# Minibinder mutations against a DUF4406 domain-containing protein

The target is a DUF4406 domain-containing protein from uncultured Selenomonas sp.

Target sequence: MKKYYLSHPYTGNETENIASARRKKVMIQASCTDALVINPLDFFLGIDEVLTHAEVMEKAIFLLKDCDAMILCAGWQDSKGCQEEDVYAKENGIGVIPFSKWDMGACS

Starting minibinder, 69 residues: SPQERRMREVVRELDVNIAEYLKNQRLAAQVPPGSGMGRYLQRRIGIYRRQILRLPREHIELEAAAEAQ

Predicted structure:
């Protein structure tokens, strides 16, 4: 079973970003029903008010480190969290796939 | 912009199909898989799954076009 980490912007447009991330999770999961799509916003929503950015990122990296690939969403260039996740993935040999290039038939 | 309007239209259609996909999965979990209702619900799930898979490619293409400008 493959694990895919969804790297999606959050800060600045939280409501829209939550909805967008959840939508993209379903799109990917439906394309590959025998995989696990991890949306870190599902874990950190609400507790990021009691954790520092560094503490949130430490937990996010804990999820990412064991994934087979990272799916990198639009807007990542302006997102500190996405940029940190992208750096980690590249430095640790985790494949980075832009969501715009995700092959919806990859698991068929 | 025209690209933004098209993107919003694709997202609205995607949201409808996601809602139906998840709804029919919940209904299917409530009936025996081999029943007539179960097979009917699996067929509907397949329809909405195919729409979800089709719509993301259109959405992705519109996002790529906007970035090229």
């Amino acid at each position: 079973m493959k694990k895919y980490y969804l790297s999606h912007p959050y800060t600045g447009n939280e409501t829209e970003n939550i909805a967008s991330a959840r939508r993209k999770k379903v799109m990917i999961q439906a394309s590959c029903t025998d995989a696990l799509v991890i949306n870190p916003l599902d874990f950190f929503l609400g507790i990021d008010e009691v954790l520092t950015h560094a503490e949130v990122m430490e937990k996010a990296i804990f999820l990412l480190k064991d994934c087979d690939a990272m799916i990198l969403c639009a807007g990542w260039q302006d997102s500190k969290g996405c940029q940190e996740e992208d750096v980690y993935a590249k430095e640790n040999g985790i494949g980075v796939i832009p969501f715009s290039k995700w092959d919806m038939g990859a698991c068929s | 912009s025209p690209q933004e309007r098209r993107m919003r239209e694709v997202v609205r259609e995607l949201d409808v199909n996601i809602a139906e996909y998840l709804k029919n999965q919940r209904l299917a979990a409530q009936v025996p898989p081999g029943s007539g209702m179960g097979r009917y619900l699996q067929r509907r799930i397949g329809i909405y799954r195919r729409q979800i898979l089709r719509l993301p490619r259109e959405h992705i293409e519109l996002e790529a076009a906007a970035e090229a400008q």

Nothing here is measured in a lab; the structures and the effects of the mutations are all computed predictions.

## Design 1: I18→F, Y21→V, R49→T

In the starting binder, the first parent, I18 on helix 1 touches target R23 and V26, and Y21 touches target V26 and A30. On helix 2, R49 hydrogen-bonds to the backbone of target A30. For predicted binding, these mutations are strongly detrimental, and the parent stays. No reliable pose emerges, perhaps because valine and threonine reach less far while phenylalanine needs more room.

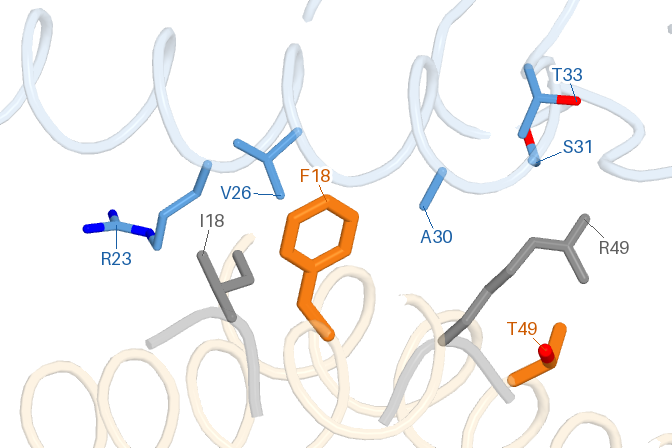
I18→F and R49→T (old side chains gray, new ones orange) with target R23, V26, A30, S31 and T33 (blue). Dashes in these pictures mark polar contacts in a single prediction; the description keeps to bonds found in a majority of the models.

## Design 2: D15→W, Y21→W

On helix 1, D15 forms a salt bridge with target R23, and Y21 covers target V26 and A30. In the prediction, the two tryptophans appear to compromise binding, so neither is kept. The binder's placement is uncertain; the lost charge pair and the added bulk are both plausible causes.

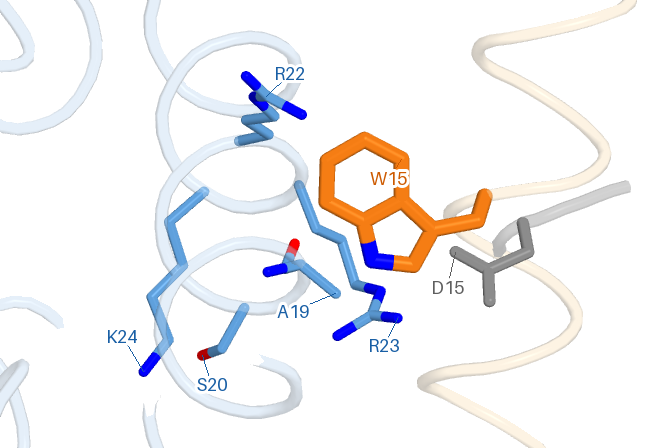
D15→W, overlaid on the parent's pose, with target A19, S20, R22, R23 and K24.

## Design 3: I18→V, L53→Q

Binder I18 rests on target R23 and V26, and L53 on helix 2 meets target S31 and M104. The computed outcome is a greatly destabilized complex, and the parent stays. There is no dependable pose, but both mutations remove nonpolar surface that probably helps the helices pack against the target.

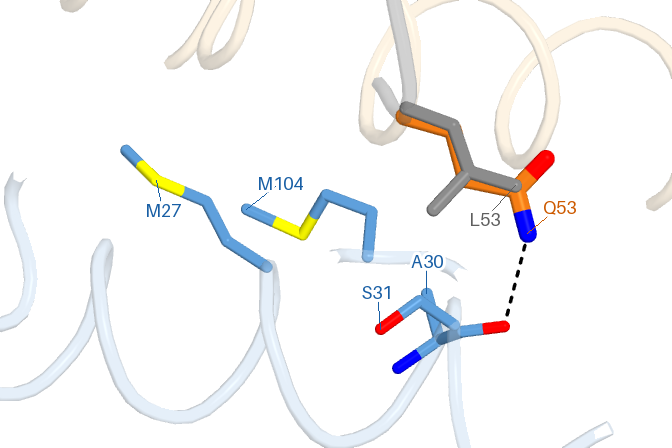
L53→Q with target M27, A30, S31 and M104.

## Design 4: L14→V, I18→D

On helix 1, L14 contacts target R23 and M27, and I18 contacts target R23 and V26. The variant is predicted to engage the target far less strongly than the parent and is dropped. Its pose is unresolved. Valine may fall short of target M27, and aspartate is costly to bury against target V26.

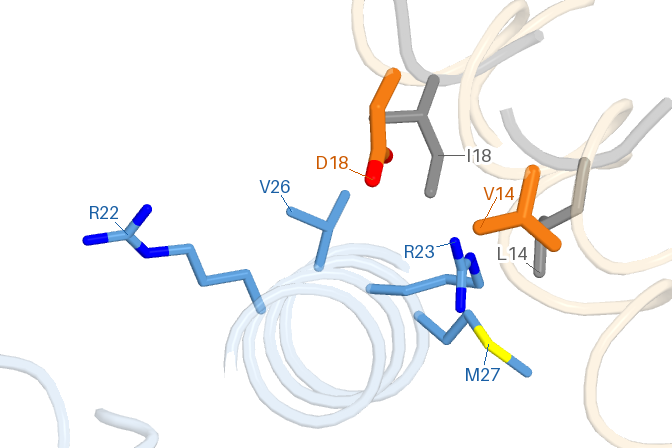
I18→D and L14→V, overlaid on the parent's pose, with target R22, R23, V26 and M27.

## Design 5: I52→M, E63→R

On helix 2, I52 lies against target M27, while E63 only grazes target K24 and A74. For this pair, predicted binding is lower, and the parent stays. No clear pose results. Arginine may be repelled by target K24, and flexible methionine may pack less firmly than isoleucine.

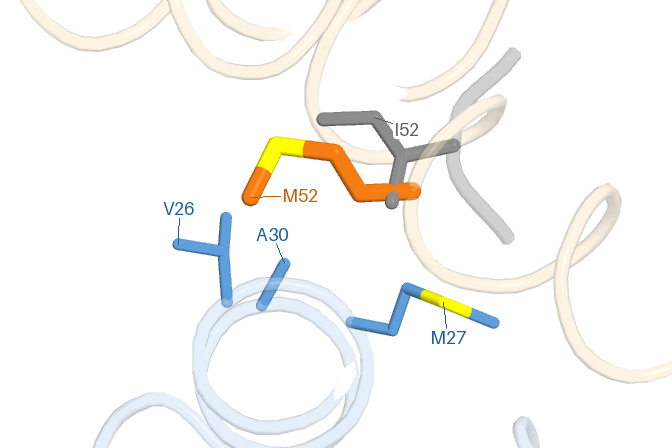
I52→M, overlaid on the parent's pose, with target V26, M27 and A30.

## Design 6: H59→F, E67→Y

Toward the end of helix 2, H59 makes only glancing contact with target F99, as E67 does with target A74. For predicted binding, the pair is highly beneficial, and this design becomes the parent.

Binder F59 nestles against target K24, M27 and F99, and Y67 lies over target A74 and G75. Between them, the unchanged E63 now presses on target A74. The rings probably extend the interface by covering nonpolar surface that the polar residues leave mostly unused, though their separate contributions are unknown.

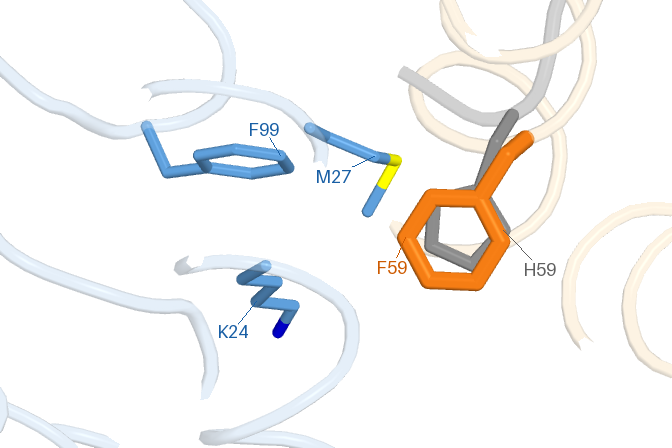
H59→F with target K24, M27 and F99.

## Design 7: I18→E, R49→I, E63→T

In the new parent, I18 touches target R23 and V26, R49 bonds to the backbone of target A30, and E63 forms a salt bridge with target K24 while touching A74. The mutations appear to compromise modelled binding and are not kept.

The binder docks differently: E18 pairs with target K24 and touches A74, T63 meets target A30 and S31, and I49 has no lasting contact. The original polar contacts may help set the binder's orientation.

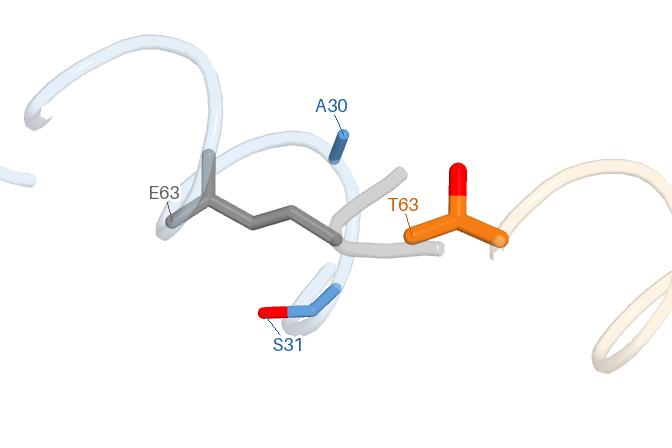
E63→T, with the parent overlaid on the new pose, beside target A30 and S31.

## Design 8: I52→L, I60→R, E63→A

Along helix 2, I52 contacts target M27, I60 contacts target F99 and S100, and E63 pairs with target K24. The predicted outcome is a much less stable complex, so the parent stays. No pose is trustworthy. Alanine cannot keep the salt bridge, and arginine likely suits the surface around target F99 poorly.

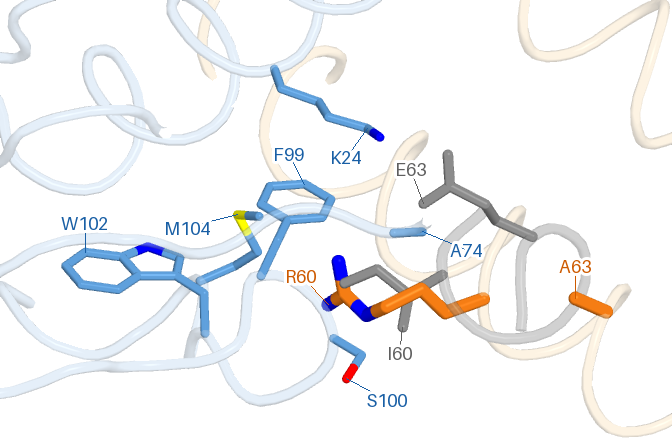
I60→R and E63→A, overlaid on the parent's pose, with target K24, A74, F99, S100, W102 and M104.

## Design 9: V11→I, E63→D, Y67→F

V11 on helix 1 touches target R23, binder E63 contacts target K24 and A74, and binder Y67 covers target A74 and G75. This variant is expected to engage the target less strongly than the parent and is dropped.

Binder D63 keeps the salt bridge to target K24 and touches F99. Binder F67 contacts target L72, C73, A74, W76 and P98, with a backbone hydrogen bond to target Q77. However, I11 only brushes target R23, and binder L53 loses target A30. Gains at the helix tip may come at the expense of the fit elsewhere.

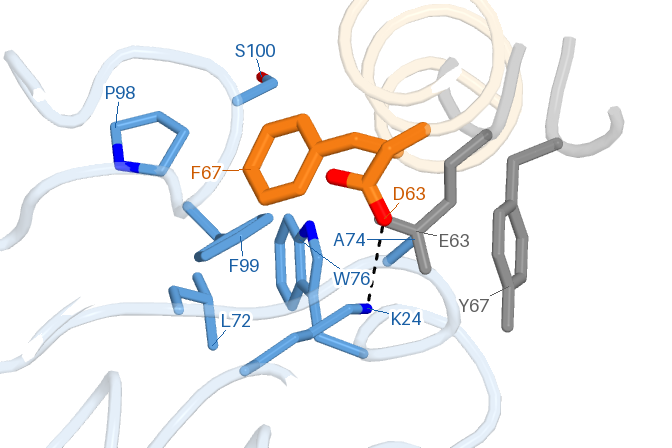
Y67→F and E63→D, with the parent overlaid on the new pose, beside target K24, L72, A74, W76, P98, F99 and S100.

## Design 10: I18→S, Y21→V, E63→I

Binder I18 and Y21 both lean on target V26, and E63 pairs with target K24. For these mutations, computed binding is much lower, and the parent stays. The pose is uncertain, but the design probably loses packing on helix 1 along with the salt bridge on helix 2.

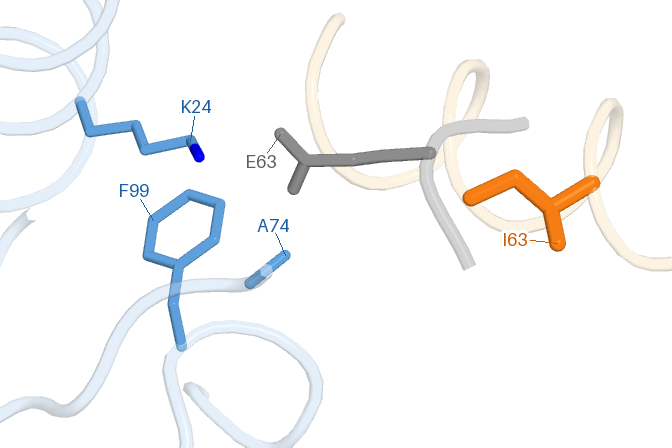
E63→I, overlaid on the parent's pose, with target K24, A74 and F99.

## Design 11: I52→F, F59→L, E63→K

Binder I52 and F59 share target M27. F59 also reaches target F99 and K24, the salt-bridge partner of binder E63. For predicted binding, the set is strongly detrimental and is discarded. With no reliable pose, crowding at 52, the lost ring at 59 and charge repulsion at 63 all remain possible causes.

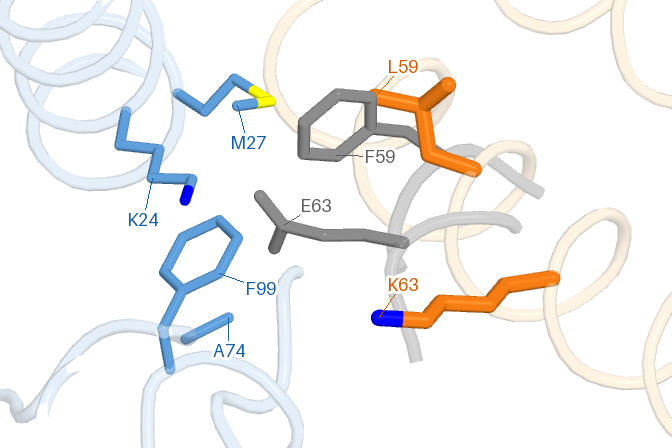
E63→K and F59→L, overlaid on the parent's pose, with target K24, M27, A74 and F99.

## Design 12: E20→Q, Y67→E

E20 on helix 1 has no consistent contact with the target, while Y67 covers target A74 and G75. In the prediction, the pair appears to weaken binding, and the parent stays. Q20 remains out of contact, and E67 touches target A74 but not G75. The lost ring is the likelier cause, although the change at 20 is not tested separately.

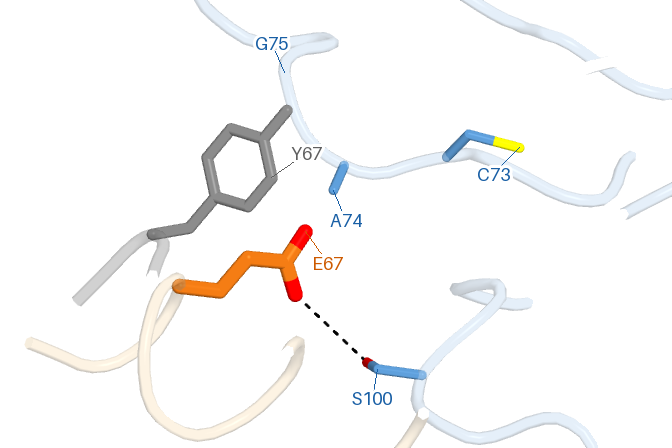
Y67→E, with the parent overlaid on the new pose, beside target C73, A74, G75 and S100.

## Design 13: I18→D, Y21→V

Binder I18 and Y21 together span target R23, V26 and A30. The computed outcome is a sharply destabilized complex, and neither mutation is kept. No settled pose appears. A short acid and a small valine likely cover this face of the target helix poorly.

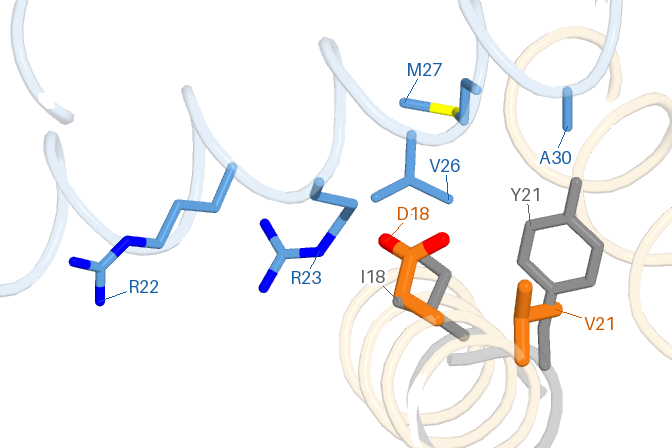
I18→D and Y21→V, overlaid on the parent's pose, with target R22, R23, V26, M27 and A30.

## Design 14: L53→F, E63→D

In this parent, L53 sits against target A30 and S31, and E63 contacts target K24 and A74. The variant is predicted to engage the target far less strongly than the parent, which stays. Its pose is unresolved. Since aspartate keeps the salt bridge in design 9, the bulky ring at 53 is a suspect, but D63 may also contribute.

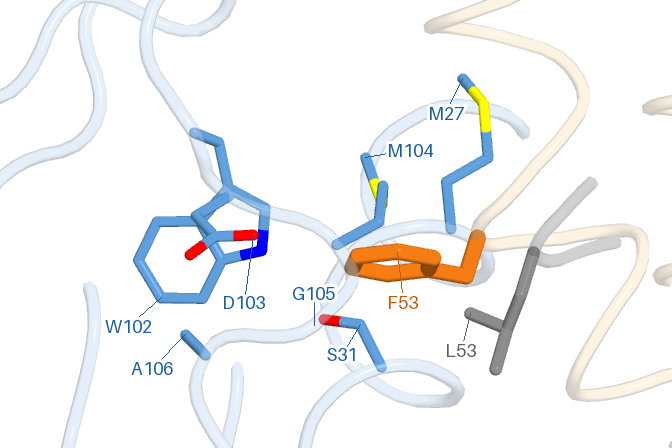
L53→F, overlaid on the parent's pose, with target M27, S31, W102, D103, M104, G105 and A106.

## Design 15: L14→M, R49→S

Binder L14 touches target R23 and M27, and R49 hydrogen-bonds to the backbone of target A30. For this pair, modelled binding is much lower, and both are dropped. No dependable pose emerges. Serine is probably too short for the backbone bond, and methionine may fit less snugly than leucine.

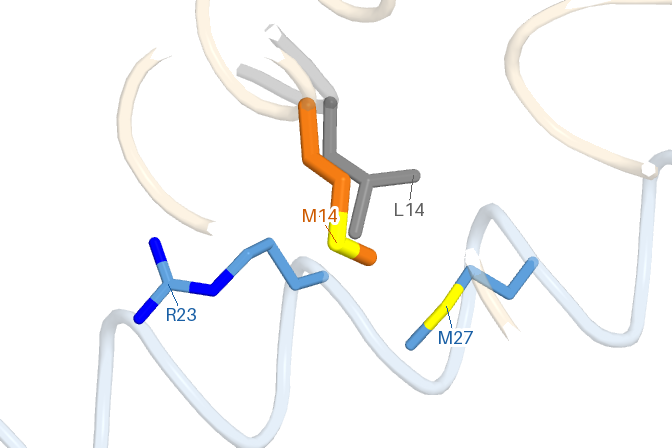
L14→M with target R23 and M27.

## Design 16: Y21→F, L53→H, Y67→L

Binder Y21 meets target V26 and A30, L53 meets target A30 and S31, and Y67 meets target A74 and G75. For predicted binding, the three are severely detrimental, and the parent stays. The placement is too uncertain to show why, though a polar ring at 53 and the loss of a flat ring at 67 could both loosen the packing.

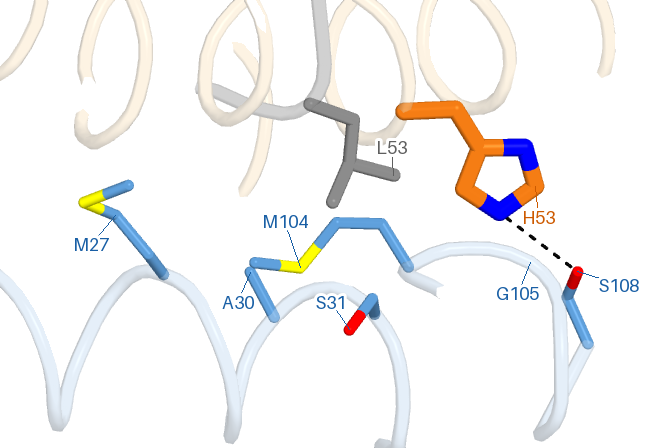
L53→H with target M27, A30, S31, M104, G105 and S108.

## Design 17: L53→I, R54→A, P56→G

In the middle of helix 2, L53 touches target A30 and S31, R54 has no lasting target contact, and P56 rests on target M27 and M104. In the prediction, these mutations appear to boost binding greatly, and all three are kept.

Binder I53 contacts target S31 and M104, A54 stays out of contact, and G56 only skims target M27 and M104. Unchanged binder residues gain contacts: R49 with target T33, R57 with target M104, and I60 with target M27. Proline tends to bend a helix, so its removal may let helix 2 settle against the target, but no design isolates that mutation.

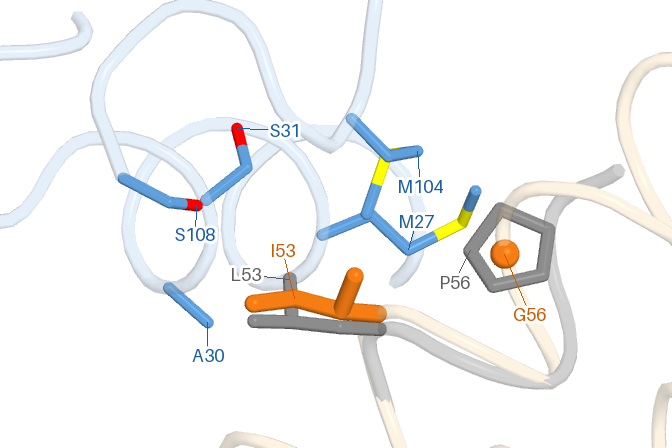
L53→I and P56→G with target M27, A30, S31, M104 and S108.

## Final design: L53→I, R54→A, P56→G, H59→F, E67→Y

Design 17 is the best overall. Its interface is modelled with confidence, and its predicted binding is far better than that of the starting binder.

Final sequence: SPQERRMREVVRELDVNIAEYLKNQRLAAQVPPGSGMGRYLQRRIGIYRRQIIALGREFIELEAAAYAQ

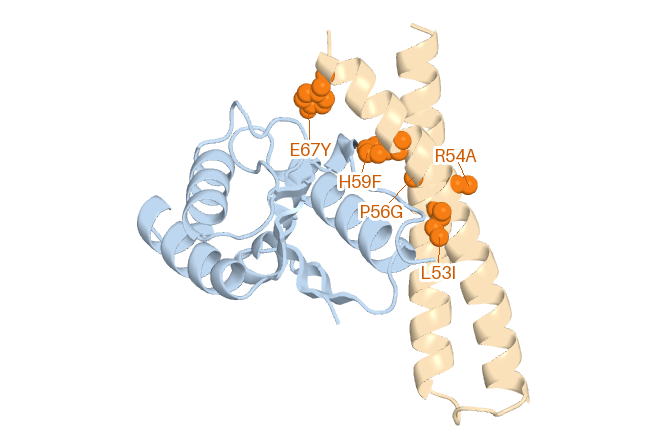
The whole final complex, with the target pale blue, the binder pale orange and the side chains that differ from the start as orange spheres.

## What the predictions favor

The predictions favor nonpolar packing from both binder helices along the target helix bearing R23, V26, M27 and A30. Binder L14, I18 and I52 supply branched aliphatic side chains, and Y21 adds a ring. Aliphatic I53 and I60 extend this surface to target M104, while aromatic F59 and Y67 cover target F99 and the A74–G75 loop, respectively. Glycine is favored over proline at 56, at least alongside I53 and A54.

Charged residues border this core. The favored arrangement has acids at binder 15 and 63, facing target R23 and K24, and long arginines at 49 and 57, reaching the target's A30 backbone and M104.

Because every design changes several residues, warnings about single positions are inferences. The predictions argue against small, polar or aromatic replacements at 18, polar or aromatic residues at 53, arginine at 60, and loss of the charges at 15, 49 and 63. Even conservative swaps at 14, 21, 52, 63 and 67 occur only in designs with weaker predicted binding, so shape likely matters as well as chemical class.